# An antibody Fv against a Halomonas helix-hairpin-helix protein

The target is a Halomonas protein with a class 1 helix-hairpin-helix DNA-binding motif, possibly represented here by one domain: MKTLLKALSLSLLLGTASMALAQEVAPININTADAELLAELPGIGNAKAQAIIDERDANGPFDSVDALARVNGIGEATVANLRDQVEY

The starting binder is an antibody Fv: VH: QVQLQHSGGGLEQPGGSLRISCAASGFTVSDHIMSWVRQAPGKGLQWVSTIRSSGGTTHYADSVRGRFTVSRDTSKNMVYLQMNSLRVEDTALYYCVKTKWGTDFWGQGTLVTVSS VL: DIQMTQSPATLSVSPGETVTLSCRASQSIIKALAWYRHKAGQAPMILVSGASNLASGAPARFSGSGYGTEFTLTITSLQSEDFAVYYCLQRFGYPRTFGQGTKVEVK

Here is the predicted structure of the unmutated complex.
Amino acid sequence: MKTLLKALSLSLLLGTASMALAQEVAPININTADAELLAELPGIGNAKAQAIIDERDANGPFDSVDALARVNGIGEATVANLRDQVEY
Amino acid sequence: QVQLQHSGGGLEQPGGSLRISCAASGFTVSDHIMSWVRQAPGKGLQWVSTIRSSGGTTHYADSVRGRFTVSRDTSKNMVYLQMNSLRVEDTALYYCVKTKWGTDFWGQGTLVTVSS
Amino acid sequence: DIQMTQSPATLSVSPGETVTLSCRASQSIIKALAWYRHKAGQAPMILVSGASNLASGAPARFSGSGYGTEFTLTITSLQSEDFAVYYCLQRFGYPRTFGQGTKVEVK
């Protein structure tokens, strides 16, 4: 009885911590985010954020994170640095 | 249900001014790339100007920079092209074009004629 | 400025034929290319965006390909409405620039 209760309490604490970690950072959607939000990405300033929006409006939505490299001024190195902070 | 209605075309003399307009319905002009494209008699298509959705940054063809101004009025859902210091070579059918997600919708165009 | 060069200038073909039109950019535009069909008396119609994406409402007989500086539009089984002028447009840089056009006419 005491060992089962301790195991259940520890499992609940671990579950709570996992939920808190999962809620800490939301990825930025590169197809719907505005320029201010896009400009928070590493290597993306105000000019590149506006270029992302112009590119997706002109040539279609991004169908992958790697497709960001089609934006004038965004190369593969920049995409690699921001990959874990974005979604599409 | 998307519509682009042109107005303001006509005849002007060289050195004159004219404003042409594009009234949009079925979408919000500030959410789209809005462009002017022209075709002179017997010539191909020429891009003239764009106002971008984000930030409202404007761009111009070299042949019109400093003479033409693209603008929009979001409250009236209108796009304008103010044409100053008109030249004979500005004679063309002027199209208003909306672009988003790679897709275009074109208005019917309005004719601008510049002659003495 | 990015120059766009189309070839051929004119193409004389029969209905039902398959044709390929070419567009070359003076510098890389990656995939930022649109194709248009322009029939006299009508507004231009977008056929392809992003080099290879068939536009909504464009007939399935149209397909685009290319990357960088060299692009093609293929029209399979030409229909009567396909006898028109075709333009490519680069949407990579400003100023935007059209090619000079390819006229497709009946033989």

The site centres on the target helix from Q50 to N59, which carries the acidic D54, E55 and D57. Around it lie G60, P61, N31, R70 and N72. Target residues have no prefix, while H: and L: mark the binder's heavy and light chains, each numbered sequentially rather than by an antibody scheme.

Every structure and binding outcome here is computed, with nothing measured. Each candidate is made from, and compared with, the best design so far, called the parent sequence.

1. H:R52Y replaces a CDR-H2 arginine that forms a salt bridge with D54 and a hydrogen bond to the Q50 backbone. Predicted binding is far weaker, and the parent sequence stays. No reliable pose emerges, but tyrosine lacks the positive charge that pairs with D54, a likely cause.

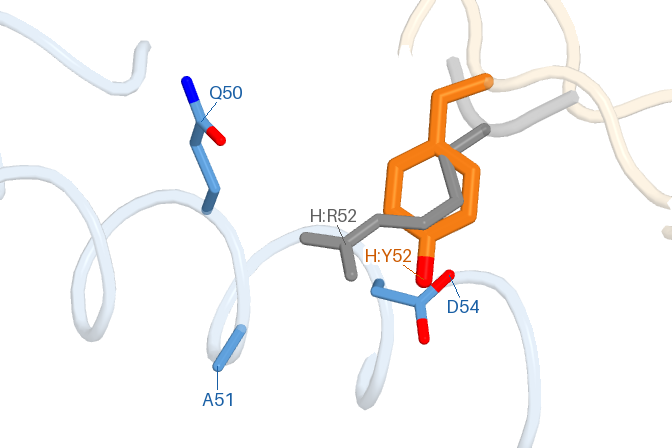
H:R52Y is overlaid on the parent's pose near Q50, A51 and D54, with the old side chain gray, the new one orange and target residues blue. Here and below, any dashes link polar atoms that lie close in one sampled model; the discussion ignores those that don't recur across predictions.

2. L:R91A shortens a CDR-L3 residue that rests against A58 and N59. The arginine hydrogen-bonds to the A58 backbone, and its own backbone bonds to N59. The candidate scores far below the parent and is dropped. Its placement is uncertain, though alanine presumably cannot reach the end of the helix as arginine does.

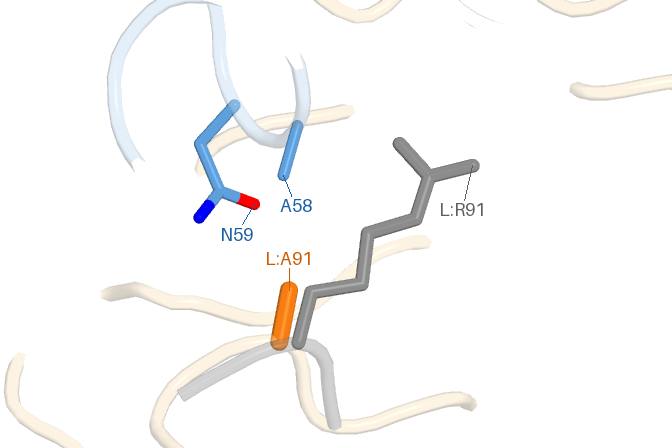
L:R91A is overlaid on the parent's pose beside A58 and N59.

3. L:I30N puts a polar amide in CDR-L1, where isoleucine leans on R70. The ranking is about level, so the parent is retained. Asparagine only grazes R70, and L:R91 loses its packing against A58 and N59, suggesting that these contacts contribute little.

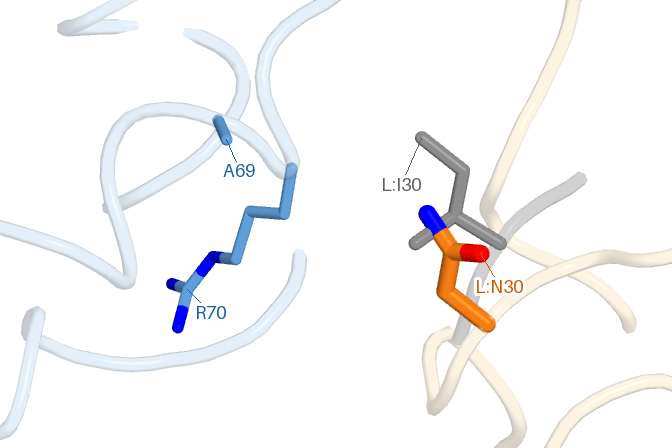
L:I30N is shown with A69 and R70.

4. H:W101Y exchanges aromatic rings in CDR-H3. The tryptophan lies against P61 and shares a backbone-to-backbone hydrogen bond with D57. This candidate ranks far worse and is set aside. The model cannot place it with confidence; the smaller ring may cover too little of the surface around P61.

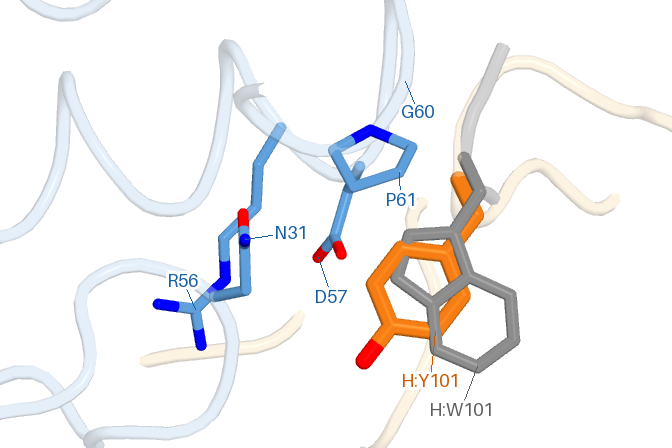
H:W101Y is shown among N31, R56, D57, G60 and P61.

5. L:R91I tries a branched hydrocarbon in place of the arginine that bonds to A58 and N59. Predicted affinity is much lower, and arginine stays. The pose is again unresolved. Neither alanine nor isoleucine can donate a side-chain hydrogen bond to the A58 backbone, which plausibly accounts for both results.

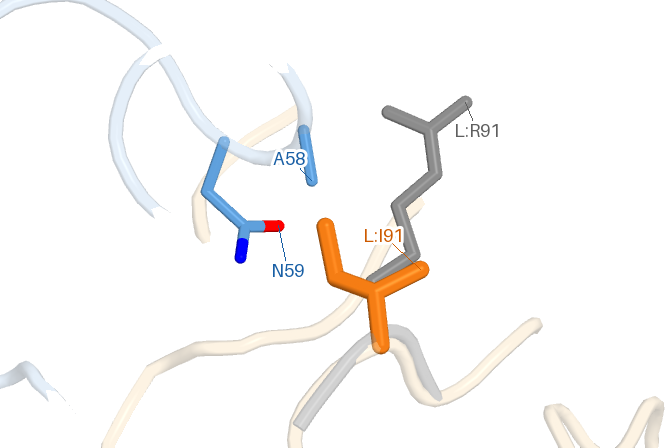
L:R91I is overlaid on the parent's pose next to A58 and N59.

6. H:T99S removes a methyl group from a CDR-H3 threonine that touches A58. The mutation is expected to hurt badly and is not kept. With no dependable structure, the reason is unclear, although threonine's branched side chain may help shape the loop.

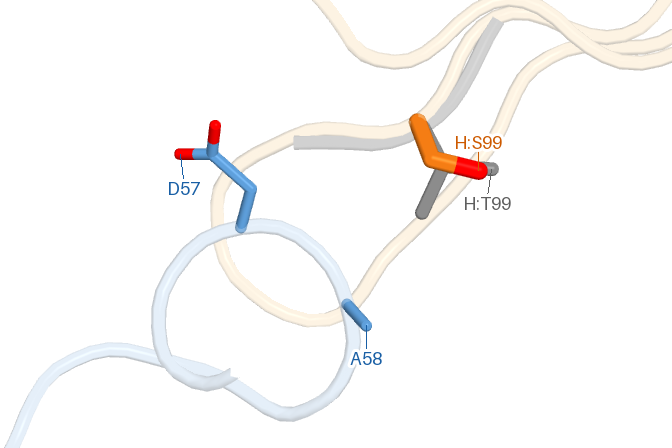
H:T99S is overlaid on the parent's pose near D57 and A58.

7. H:W101N substitutes a small polar residue for the tryptophan on P61. It scores far below the parent, which stands. No convincing pose is found. Tyrosine and asparagine could both make the backbone bond to D57 in principle, so the broad indole ring is probably what they lack.

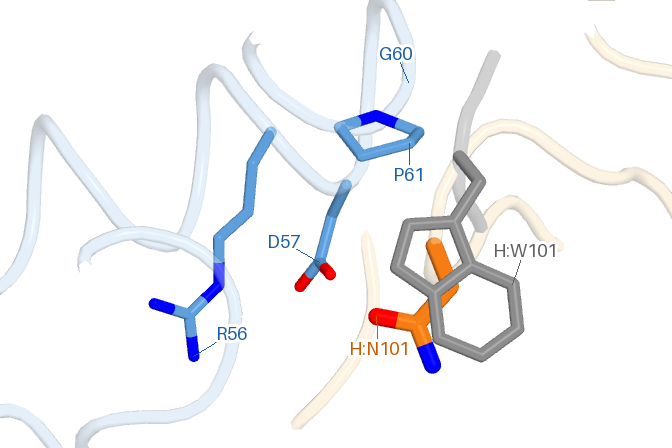
H:W101N is shown with R56, D57, G60 and P61.

8. H:I33K brings a positive charge into CDR-H1, where isoleucine contacts D54, D57 and A58. Predicted binding is much weaker, so isoleucine remains. The complex has no well-defined arrangement. Despite the nearby aspartates, this spot may need close nonpolar packing that a long, charged side chain cannot provide.

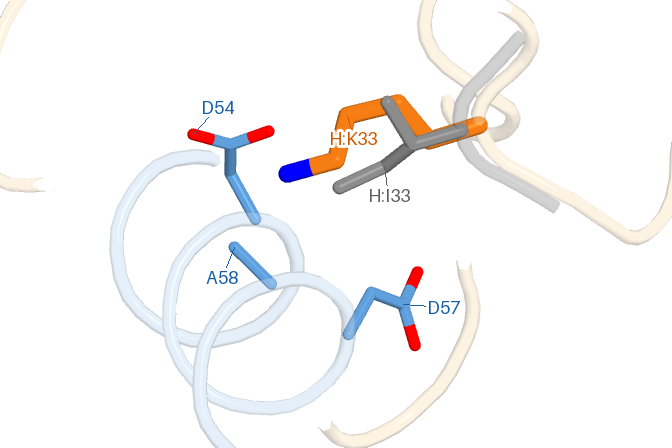
H:I33K is overlaid on the parent's pose beside D54, D57 and A58.

9. L:A32K adds a positive charge in CDR-L1, where alanine just brushes N59. The candidate ranks better and becomes the parent sequence. Lysine forms a salt bridge with E55, lies along N59 and hydrogen-bonds to the R70 backbone. These gains apparently outweigh the packing lost between L:I30 and R70, and between A58 and both H:T99 and L:R91.

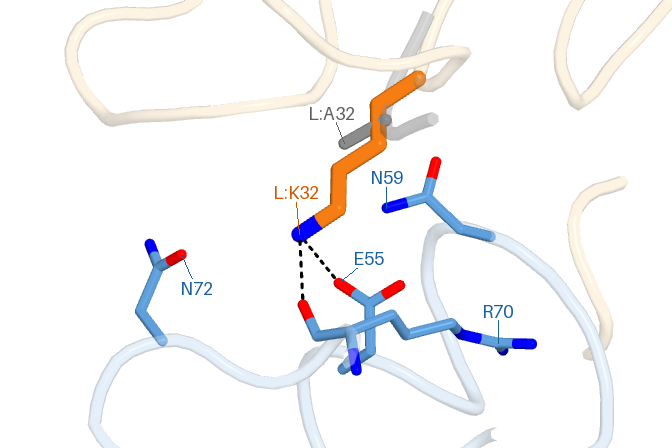
L:A32K is shown with E55, N59, R70 and N72.

10. H:I33T places a smaller, hydroxyl-bearing residue where isoleucine now contacts D57 and A58. Predicted affinity is far lower, and the mutation is discarded. Threonine gains a hydrogen bond to D57 but gives up the packing. As with lysine, polarity seems a poor substitute for a nonpolar fit here.

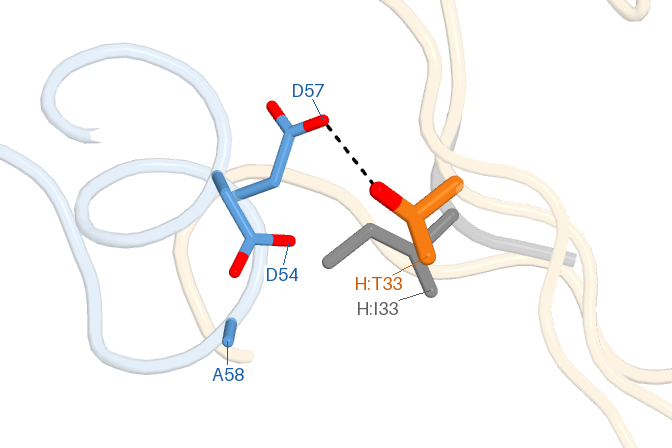
H:I33T is shown beside D54, D57 and A58.

11. H:R52Q neutralizes the arginine that lies against D54 and forms a salt bridge with it. The candidate ranks worse, leaving the parent in place. Glutamine still touches D54, but the salt bridge disappears, as does the hydrogen bond from L:Y94 to D54. Together with the tyrosine result, this points to a need for positive charge.

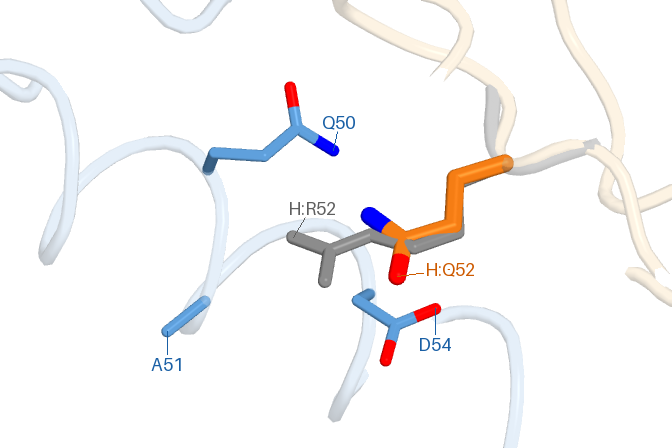
H:R52Q is shown with Q50, A51 and D54.

12. L:G50A adds a methyl group to a CDR-L2 glycine that has no persistent target contact. Predicted binding is stronger, and the mutation is carried forward. Alanine touches N59 only lightly, which explains little by itself. It may also stiffen the loop, since it allows fewer backbone conformations than glycine.

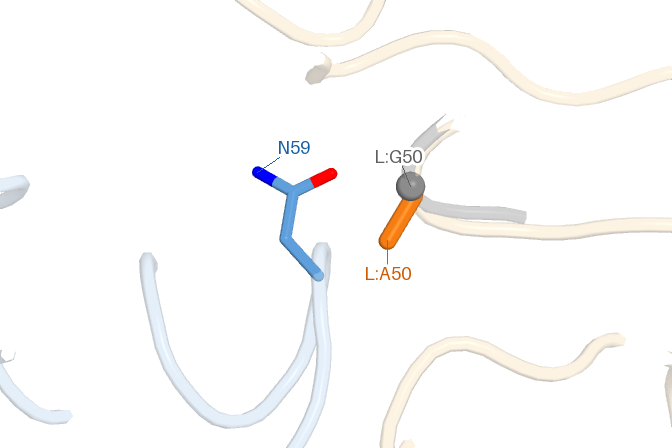
L:G50A is shown near N59.

13. L:I30D introduces a negative charge at an isoleucine that no longer keeps hold of the target. It scores above the parent and takes its place. Aspartate makes no lasting contact either, so the contacts do not explain the gain. Distant attraction to R70 is one possibility, consistent with neutral asparagine making no difference in an earlier parent.

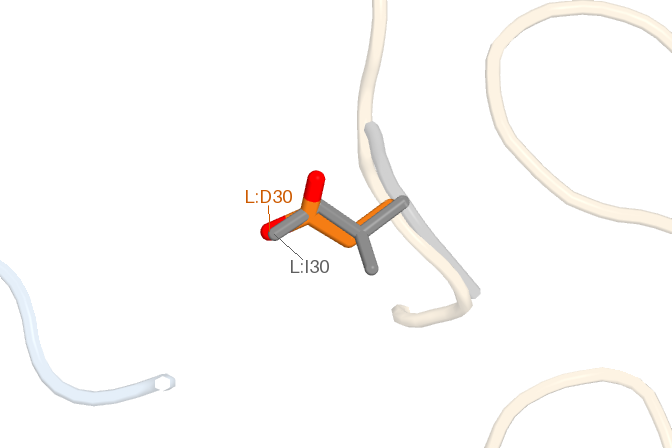
L:I30D is shown with no target residue close enough to draw.

14. H:G102Y adds a large ring to a CDR-H3 glycine whose backbone hydrogen-bonds to that of D57. The mutation is expected to hurt greatly, and glycine is kept. Tyrosine meets G60 and P61, but the backbone bond is lost, along with the contacts H:W101 makes with N31 and R56 in this parent. The added bulk probably displaces the loop.

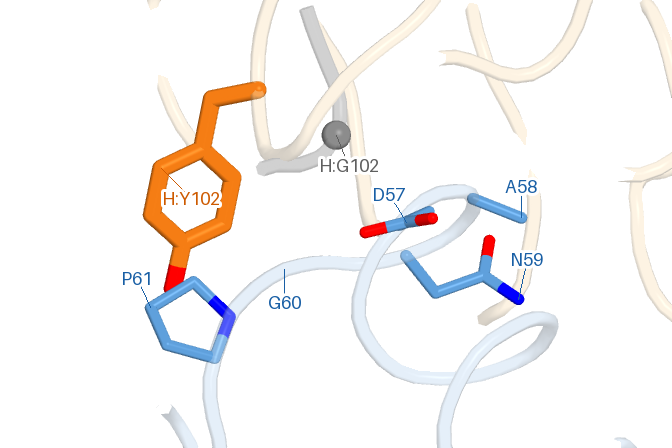
H:G102Y is shown with D57, A58, N59, G60 and P61.

15. L:K32A restores the original alanine in place of the lysine that engages E55, N59 and the R70 backbone. The candidate ranks far worse, so lysine stays. Only a faint touch on N59 remains. The reversal supports the view that the lysine's reach and charge matter, even with L:A50 and L:D30 present.

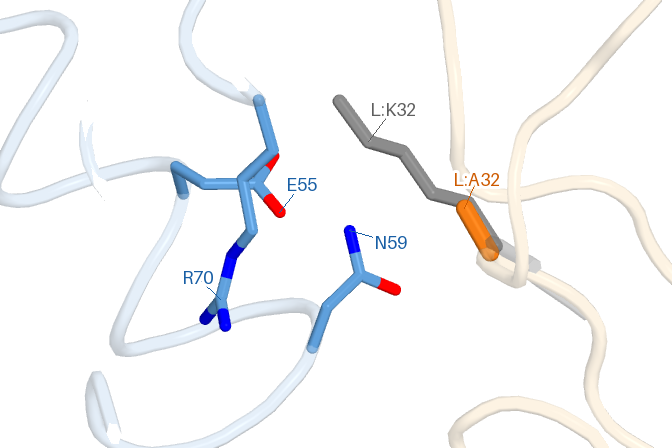
L:K32A is shown with E55, N59 and R70.

16. L:R96E reverses the charge of a CDR-L3 arginine that initially formed a salt bridge with D54 but now only skims D54 and A58. Predicted affinity is much lower, and the parent is retained. Glutamate makes no stable target contact, though L:K32 picks up packing against R70. Repulsion from the acidic helix is the likely cost.

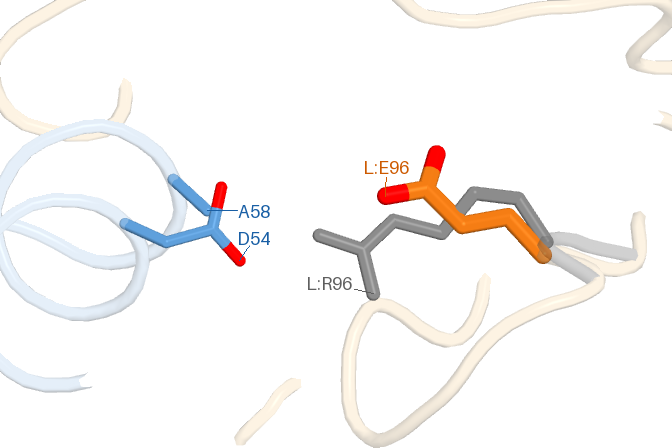
L:R96E is shown near D54 and A58.

The best design overall carries L:I30D+L:A32K+L:G50A. It ranks far better than the start and has a confidently predicted interface: VH: QVQLQHSGGGLEQPGGSLRISCAASGFTVSDHIMSWVRQAPGKGLQWVSTIRSSGGTTHYADSVRGRFTVSRDTSKNMVYLQMNSLRVEDTALYYCVKTKWGTDFWGQGTLVTVSS VL: DIQMTQSPATLSVSPGETVTLSCRASQSIDKKLAWYRHKAGQAPMILVSAASNLASGAPARFSGSGYGTEFTLTITSLQSEDFAVYYCLQRFGYPRTFGQGTKVEVK

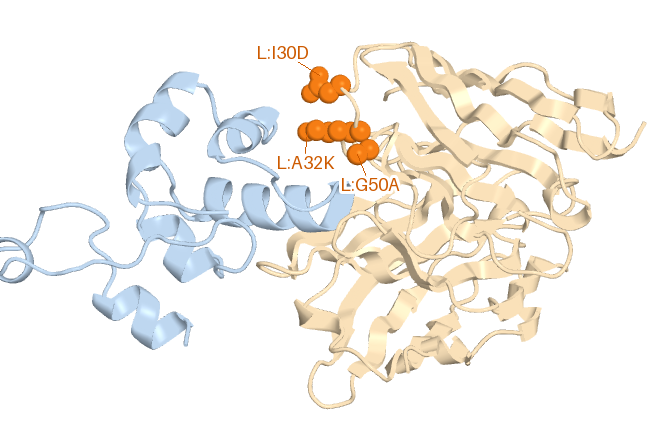
The final complex shows the target in pale blue, the binder in pale orange and the mutated side chains as orange spheres.

The predictions favor a binder that meets the acidic helix with well-placed positive charges: H:R52 for D54, L:K32 for E55 and L:R96 nearby. L:R91 adds a long hydrogen-bond donor that reaches the A58 backbone. H:S53 and L:Y94 offer hydroxyls to D57 and D54, and H:S54 rests on Q50 and I53, though these three are untested by mutation.

The predictions also favor a close fit, with nonpolar H:I33 against D57 and A58, and the large ring of H:W101 against N31, R56 and P61. Glycine at H:102 lets the CDR-H3 backbone bond to D57. H:T99 is preferred to serine, although its contact with A58 does not persist. At the margins, L:A50 and L:D30 are expected to help for less certain reasons.

The changes to avoid, on this computed evidence, are polar residues at H:33, smaller side chains at H:101, bulk at H:102, negative charge at L:96, and loss of the basic side chains at H:52, L:32 or L:91.